# Nanobody design against a YtkA-like domain

The target is a YtkA-like domain-containing protein from Herpetosiphon, possibly just one domain of it.

Target sequence: MLLAVSITACGDNQAVQVPAPVEKTVDGVTLKLTSESPLTPNTDQTWVINVSQNGQPVDNADVYLDIDMPSMPMGQNKPLAKGEGNGNYRAQGIYTMGGAWSVSVFAEFAGKEYQANFDFNVPE

Starting nanobody: DVQLQASGGGSVQAGGSLRLSCVASQNISSFTKIGWYRQVPGSQRERVALIHDDNIDYAGSVEGRFTISRDNAKNSIYLQMNNLKPEDSAVYYCRALFGEIYWGQGTQVTVSS

Predicted starting complex, target first:
């Protein structure tokens, strides 16, 4: 005799997962953005940007992010990403509140600036 | 926070000249890099002229025609653009690096043939 027990799920796990990396390619240049922490407001965020051209890592680029909420545009917030070799650059910042955020990656090298925009939702 | 204000754009005939100005809200001698970029709609922003330390770099397409200069007392940089060509038509921006990247608002340059 199998006894069926109904269990009410309590306390939905609201742990925010680290999002998967995202990337875009423009004219043979690939900009890959990796978040290293869960997307939560008012916590330190770290991003790693990988820059490659035709499959080869690009070092010595000027790399920065533009971190903005489209619904509440703010002034300049463009932190630099520090080079770590192998096309990797690390930046830090913060999402000041939950909601829709736009993170644009910029990489400038060899006289051109490449751009990729990525949208994220930061849970409340 | 650094504010950059670019001005001096306009319309000219091919072969003409324009001078762009960019005024910073802080002492420009502190900037690691400061210079001019341009963008045509649908294209990436292109570096035109850059001052970094005591070095000046120009894009090959403007070398010999454009001259960047600075006036630290006025917290300003300038771009003298001579012998302008239709392909120089773009929105021009000044950019500075000082802990972060700072962009000025654009100024339109239109060169008609």
């Amino acid at each position: 005799m199998l006894l069926a027990v109904s269990i009410t799920a309590c306390g939905d796990n609201q742990a925010v997962q680290v999002p998967a990396p995202v990337e875009k390619t423009v004219d043979g240049v690939t900009l890959k953005l990796t978040s290293e922490s869960p997307l939560t407001p008012n916590t330190d965020q770290t991003w790693v940007i990988n820059v490659s051209q035709n499959g080869q890592p690009v070092d010595n680029a000027d790399v920065y992010l533009d971190i903005d909420m489209p619904s509440m545009p703010m002034g300049q917030n463009k932190p630099l990403a520090k080079g770590e070799g192998n096309g990797n650059y690390r930046a830090q910042g913060i999402y000041t509140m939950g909601g829709a955020w736009s993170v644009s990656v910029f990489a400038e090298f060899a006289g051109k600036e490449y751009q990729a925009n990525f949208d994220f939702n930061v849970p409340e | 926070d650094v504010q950059l204000q670019a001005s001096g754009g306009g319309s000219v005939q091919a072969g003409g000249s324009l001078r762009l100005s960019c005024v910073a809200s802080q002492n420009i001698s502190s900037f690691t890099k400061i210079g001019w970029y341009r963008q045509v709609p649908g294209s990436q922003r292109e570096r035109v002229a850059l001052i970094h330390d005591d070095n000046i770099d120009y894009a090959g397409s403007v070398e010999g025609r454009f001259t960047i200069s600075r006036d630290n007392a006025k917290n300003s940089i300038y771009l003298q653009m001579n012998n302008l060509k239709p392909e120089d038509s773009a929105v021009y921006y000044c950019r500075a690096l000082f802990g972060e990247i700072y962009w000025g608002q654009g100024t339109q340059v239109t060169v008609s043939s």

The target site combines strand residues, including D62, Y64, E108 and E113, with loop residues, including G75 to L80. All structures and outcomes are computed rather than measured, with each effect reflecting how a model rates the predicted interface. Numbering runs sequentially along each chain and follows no antibody scheme.

## Round 1

Q: The starting nanobody has no reliable placement on the target, so its contacts are unknown. What does I to S at position 101, in CDR3, do?

A: It is predicted to weaken binding and is dropped. The placement stays uncertain, so contacts cannot explain why.

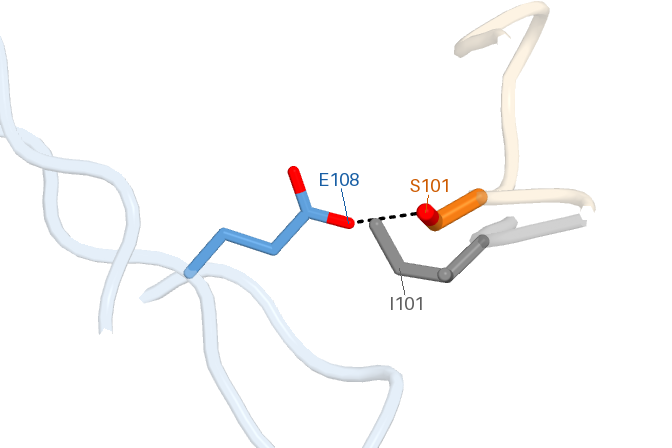
I to S at position 101 near target E108, with the old binder overlaid on the new pose (old side chain gray, new orange, target residues blue). Here and below, any dashes link polar atoms that lie close in one sampled model; the text follows the consensus of the predictions, so the two can differ.

## Round 2

Q: Still without known contacts, what follows from G to Y at position 99 plus I to Q at position 101, both in CDR3?

A: The pair is predicted to weaken binding, so the start stays. No dependable pose emerges, and neither change can be blamed alone.

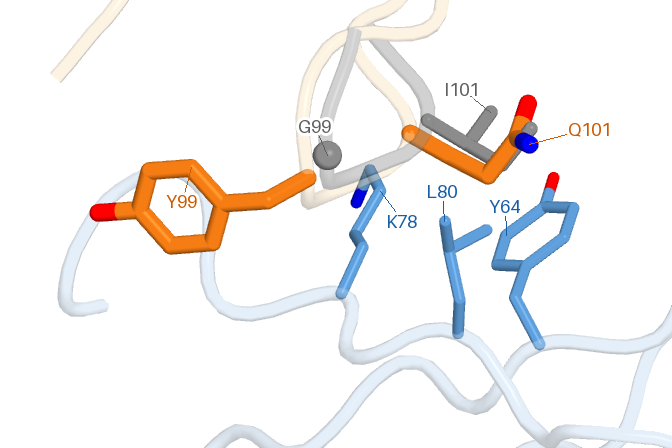
G to Y at position 99 and I to Q at position 101, with target Y64, K78 and L80.

## Round 3

Q: Binder K33, in CDR1, has no established partner. How does K to H at position 33 fare?

A: Histidine is predicted to weaken binding and is discarded. It removes most of the positive charge, but the pose is too uncertain to show whether that matters.

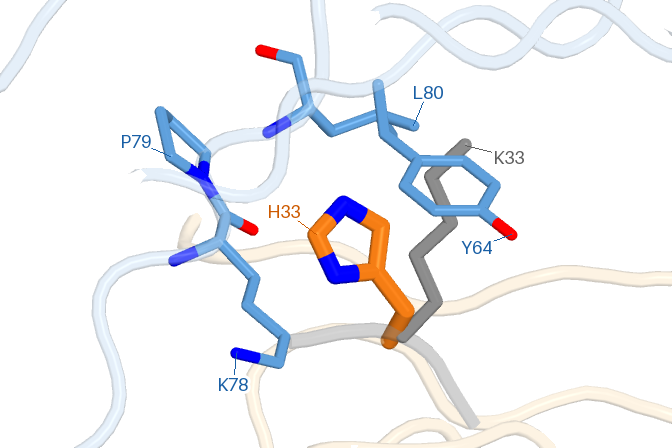
K to H at position 33 near target Y64 and K78 to L80, with the old binder overlaid on the new pose.

## Round 4

Q: What about K to Y at position 33, replacing the same lysine?

A: This too is predicted to weaken binding, with the placement unresolved. K33 stays, and the two results suggest that its charge or flexibility is useful.

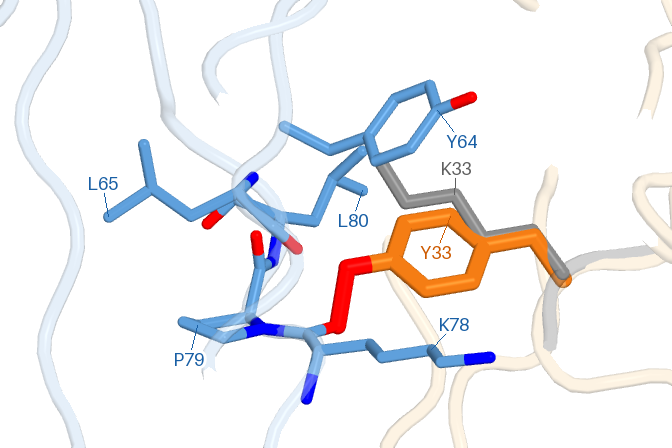
K to Y at position 33 near target Y64, L65 and K78 to L80, with the old binder overlaid on the new pose.

## Round 5

Q: Binder I101 has no assignable contacts. What happens with I to V at position 101?

A: Valine is predicted to strengthen binding, giving the best design so far. A defined pose appears, with V101 against target Y64 and L80. That surface may suit a side chain smaller than isoleucine but, unlike serine, hydrophobic.

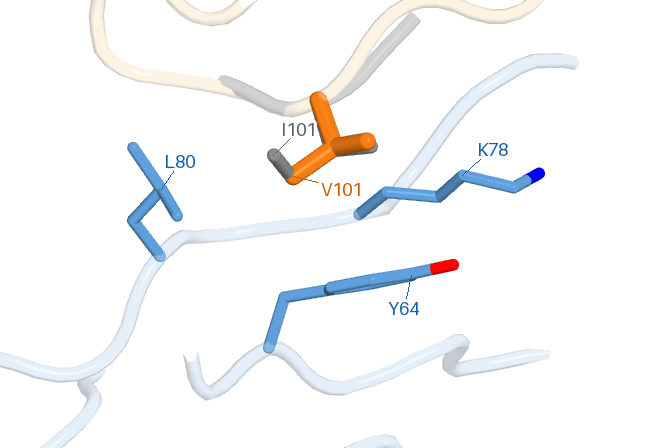
I to V at position 101, with target Y64, K78 and L80.

## Round 6

Q: Binder G99 grazes target L80, while V101 rests on target Y64 and L80. What do G to N at position 99 and V to L at position 101 do?

A: Together they are predicted to weaken binding greatly, and both are dropped. The defined pose is lost. Leucine may fit poorly where valine sits, though asparagine could also be responsible.

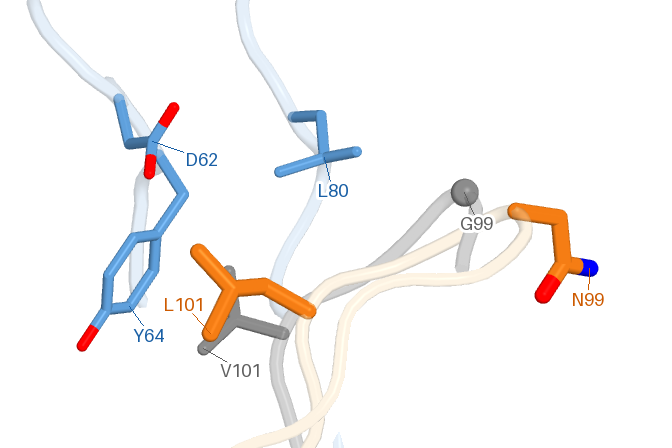
G to N at position 99 and V to L at position 101, with target D62, Y64 and L80.

## Round 7

Q: In CDR3, R95 forms salt bridges with target D62 and E108. What is the effect of R to K at position 95?

A: The change is predicted to weaken binding, so R95 stays. Lysine pairs with target E108 and E113, giving up D62. Arginine's broad charged group probably suits these acids better.

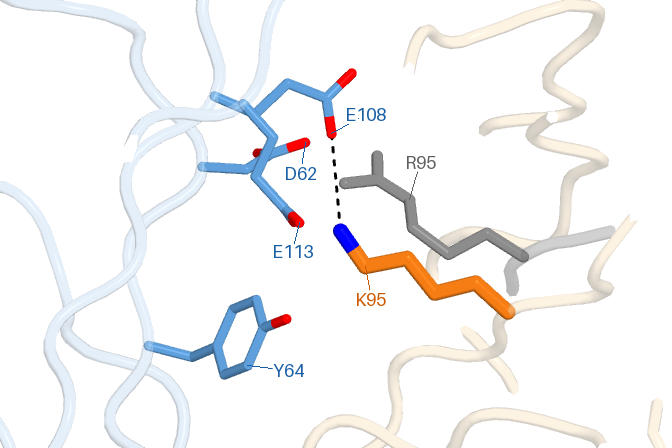
R to K at position 95, with target D62, Y64, E108 and E113.

## Round 8

Q: CDR3 residue E100 lies against target K78 and P79. How does E to Y at position 100 fare?

A: Tyrosine is predicted to strengthen binding and is kept. It touches the same residues, but its ring plausibly covers the proline and lysine's hydrocarbon stem better than glutamate does.

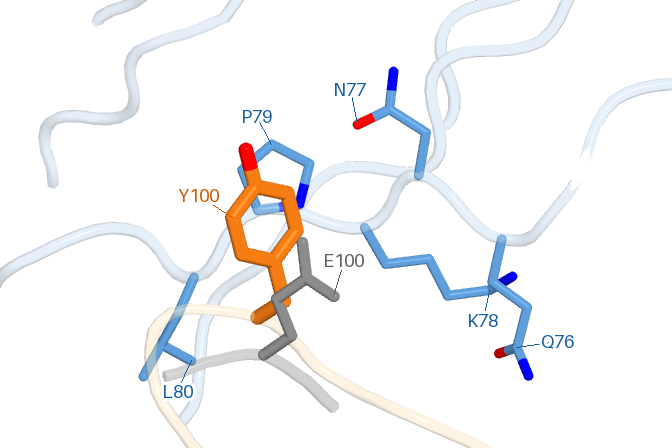
E to Y at position 100, with target Q76 to L80.

## Round 9

Q: F98, in CDR3, makes no lasting target contact. What does F to G at position 98 do?

A: Removing the ring is predicted to strengthen binding, and glycine is carried forward. G98 only brushes target L80, but binder L97 now meets target D62. Less bulk or more backbone freedom may let the loop settle.

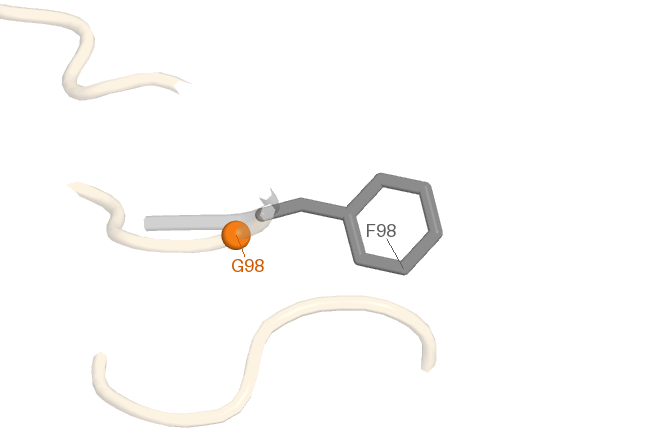
F to G at position 98, with no target residue close enough to draw.

## Round 10

Q: I34, in CDR1, has no consistent target partner. What follows from I to L at position 34?

A: Predicted binding is about the same, and I34 stays. Leucine finds no partner either. Elsewhere, binder Y102 gains target Q76 while binder V101 loses target L80, shifts that may cancel.

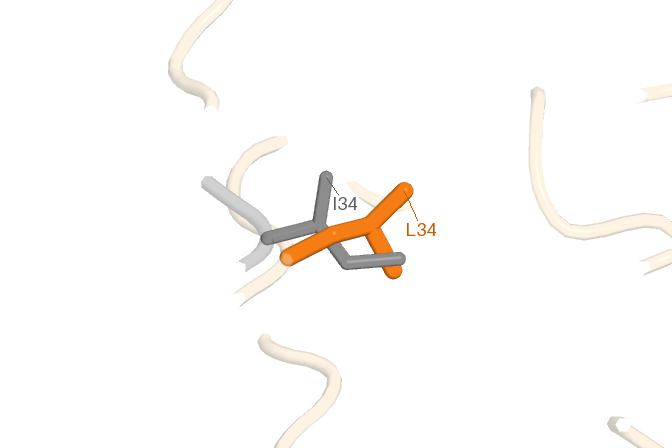
I to L at position 34, with no target residue close enough to draw.

## Round 11

Q: In CDR3, R95 bridges target D62 and E108, and L97 touches target D62 and L80. What happens with R to Y at position 95 plus L to D at position 97?

A: The pair is predicted to weaken binding sharply and is rejected. Y95 has no stable contact, and D97 retains only target L80. Binder K33 loses its packing against target D62, binder R47 trades packing against target G111 for a salt bridge to D62, and binder V101 gains target K78. Removing a positive charge and adding a negative one beside target acids is a likely cause, though the changes are not separated.

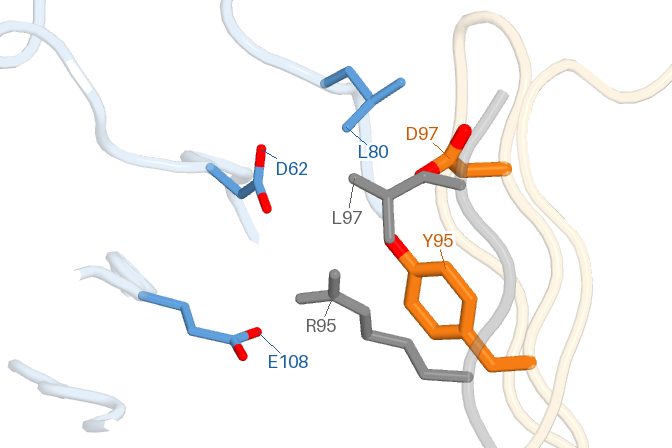
R to Y at position 95 and L to D at position 97, with target D62, L80 and E108.

## Round 12

Q: Binder L97 touches target D62 and L80, and binder G99 shares a backbone hydrogen bond with L80. What do L to M at position 97 and G to E at position 99 do?

A: They are predicted to strengthen binding, and both join the best design so far. Each position keeps its contacts, while binder Y102 gains target Q76 and binder V101 loses target L80. Flexible methionine may fit better, but neither change can be credited alone.

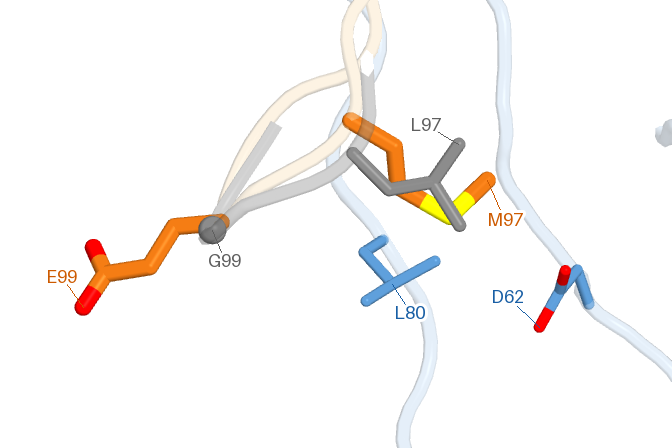
L to M at position 97 and G to E at position 99, with target D62 and L80.

## Round 13

Q: Binder V101 sits on target Y64 and hydrogen bonds to target K78, backbone to backbone. What about V to E at position 101?

A: Glutamate is predicted to weaken binding severely, so valine stays. The nanobody can no longer be placed reliably. A partly buried charge against the aromatic ring is probably costly.

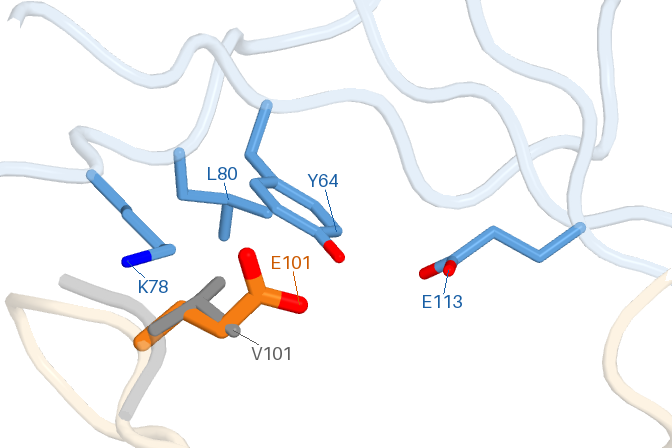
V to E at position 101 near target Y64, K78, L80 and E113, with the variant overlaid on the earlier pose.

## Round 14

Q: Binder G98 lightly touches target L80. How does G to D at position 98 fare?

A: Predicted binding hardly moves, and glycine remains. Aspartate makes the same glancing contact, suggesting that round 9 owes more to losing phenylalanine than to glycine's flexibility.

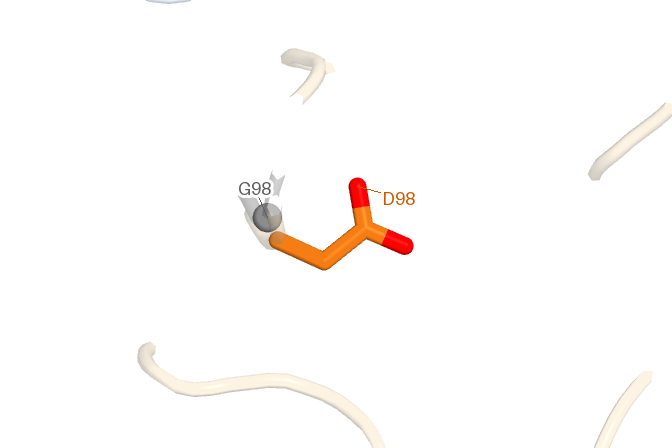
G to D at position 98, with no target residue close enough to draw.

## Round 15

Q: N55, in CDR2, makes no persistent target contact. What does N to R at position 55 do?

A: It leaves predicted binding essentially unchanged and is not kept. Arginine also finds no partner, so this position probably lies outside the interface.

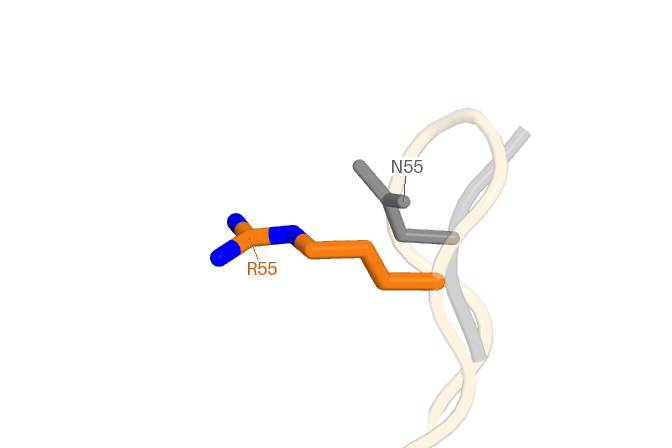
N to R at position 55, with no target residue close enough to draw.

## Round 16

Q: CDR3 residue Y102 leans on target Q76. What follows from Y to F at position 102?

A: Binding is predicted to stay about level, and tyrosine is retained. Phenylalanine keeps the contact, so the hydroxyl appears dispensable.

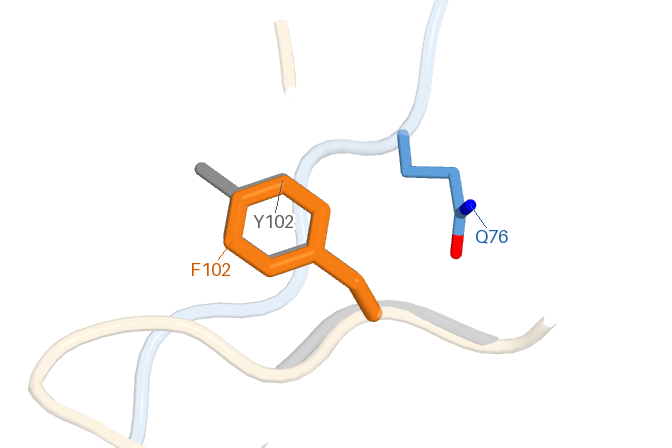
Y to F at position 102, with target Q76.

## Round 17

Q: With binder Y102 still against target Q76, what does Y to R at position 102 do?

A: Arginine is predicted to weaken binding and is dropped. It still touches Q76, but binder Y100 loses target K78 and P79, even as binder M97 gains target Y64 and binder V101 gains K78. An aromatic ring at 102 may help position the loop.

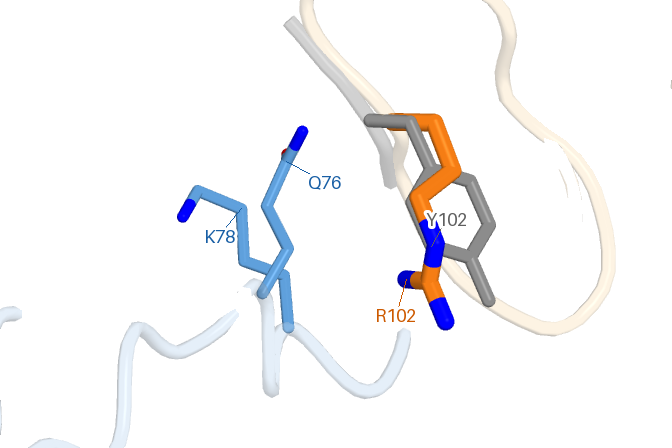
Y to R at position 102, with target Q76 and K78.

## What the predictions favor

The overall best design comes from round 12 and is predicted to bind far more strongly than the start, with a confidently modelled interface. It carries M97, G98, E99, Y100 and V101.

Final nanobody: DVQLQASGGGSVQAGGSLRLSCVASQNISSFTKIGWYRQVPGSQRERVALIHDDNIDYAGSVEGRFTISRDNAKNSIYLQMNNLKPEDSAVYYCRAMGEYVYWGQGTQVTVSS

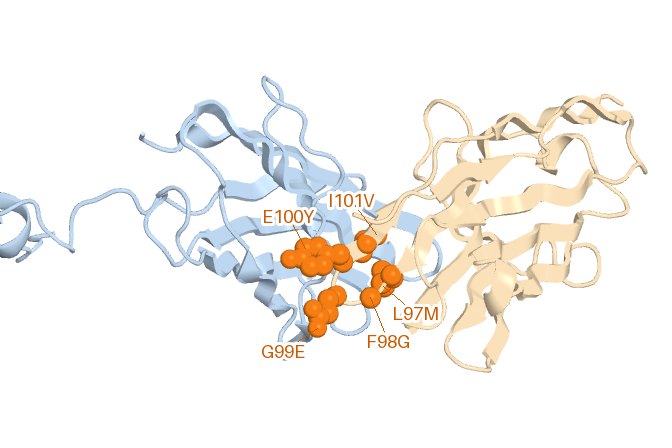
The final complex, with the target pale blue, the binder pale orange and side chains that differ from the start as orange spheres.

The predictions favor a CDR3 that runs along the target loop, with binder E99 and V101 making backbone hydrogen bonds to target L80 and K78, respectively. They prefer small, hydrophobic valine at 101 against target Y64, tyrosine at 100 over target K78 and P79, and an aromatic ring at 102 beside target Q76. Methionine at 97 fits against target D62 and L80, and position 98 does better with glycine or aspartate than with phenylalanine.

Positive binder residues meet the target's acids: K33 pairs with D62, R47 and R95 with E108, and R45 with E113. The unchanged framework also supplies hydrogen bonds, from Y37 to target E108, Q44 to target D27, and W103 to target Y64 and Q76.

The predictions argue against replacing binder K33 or R95, placing larger or polar residues at 101, using arginine at 102 and, less certainly, putting an acid at 97.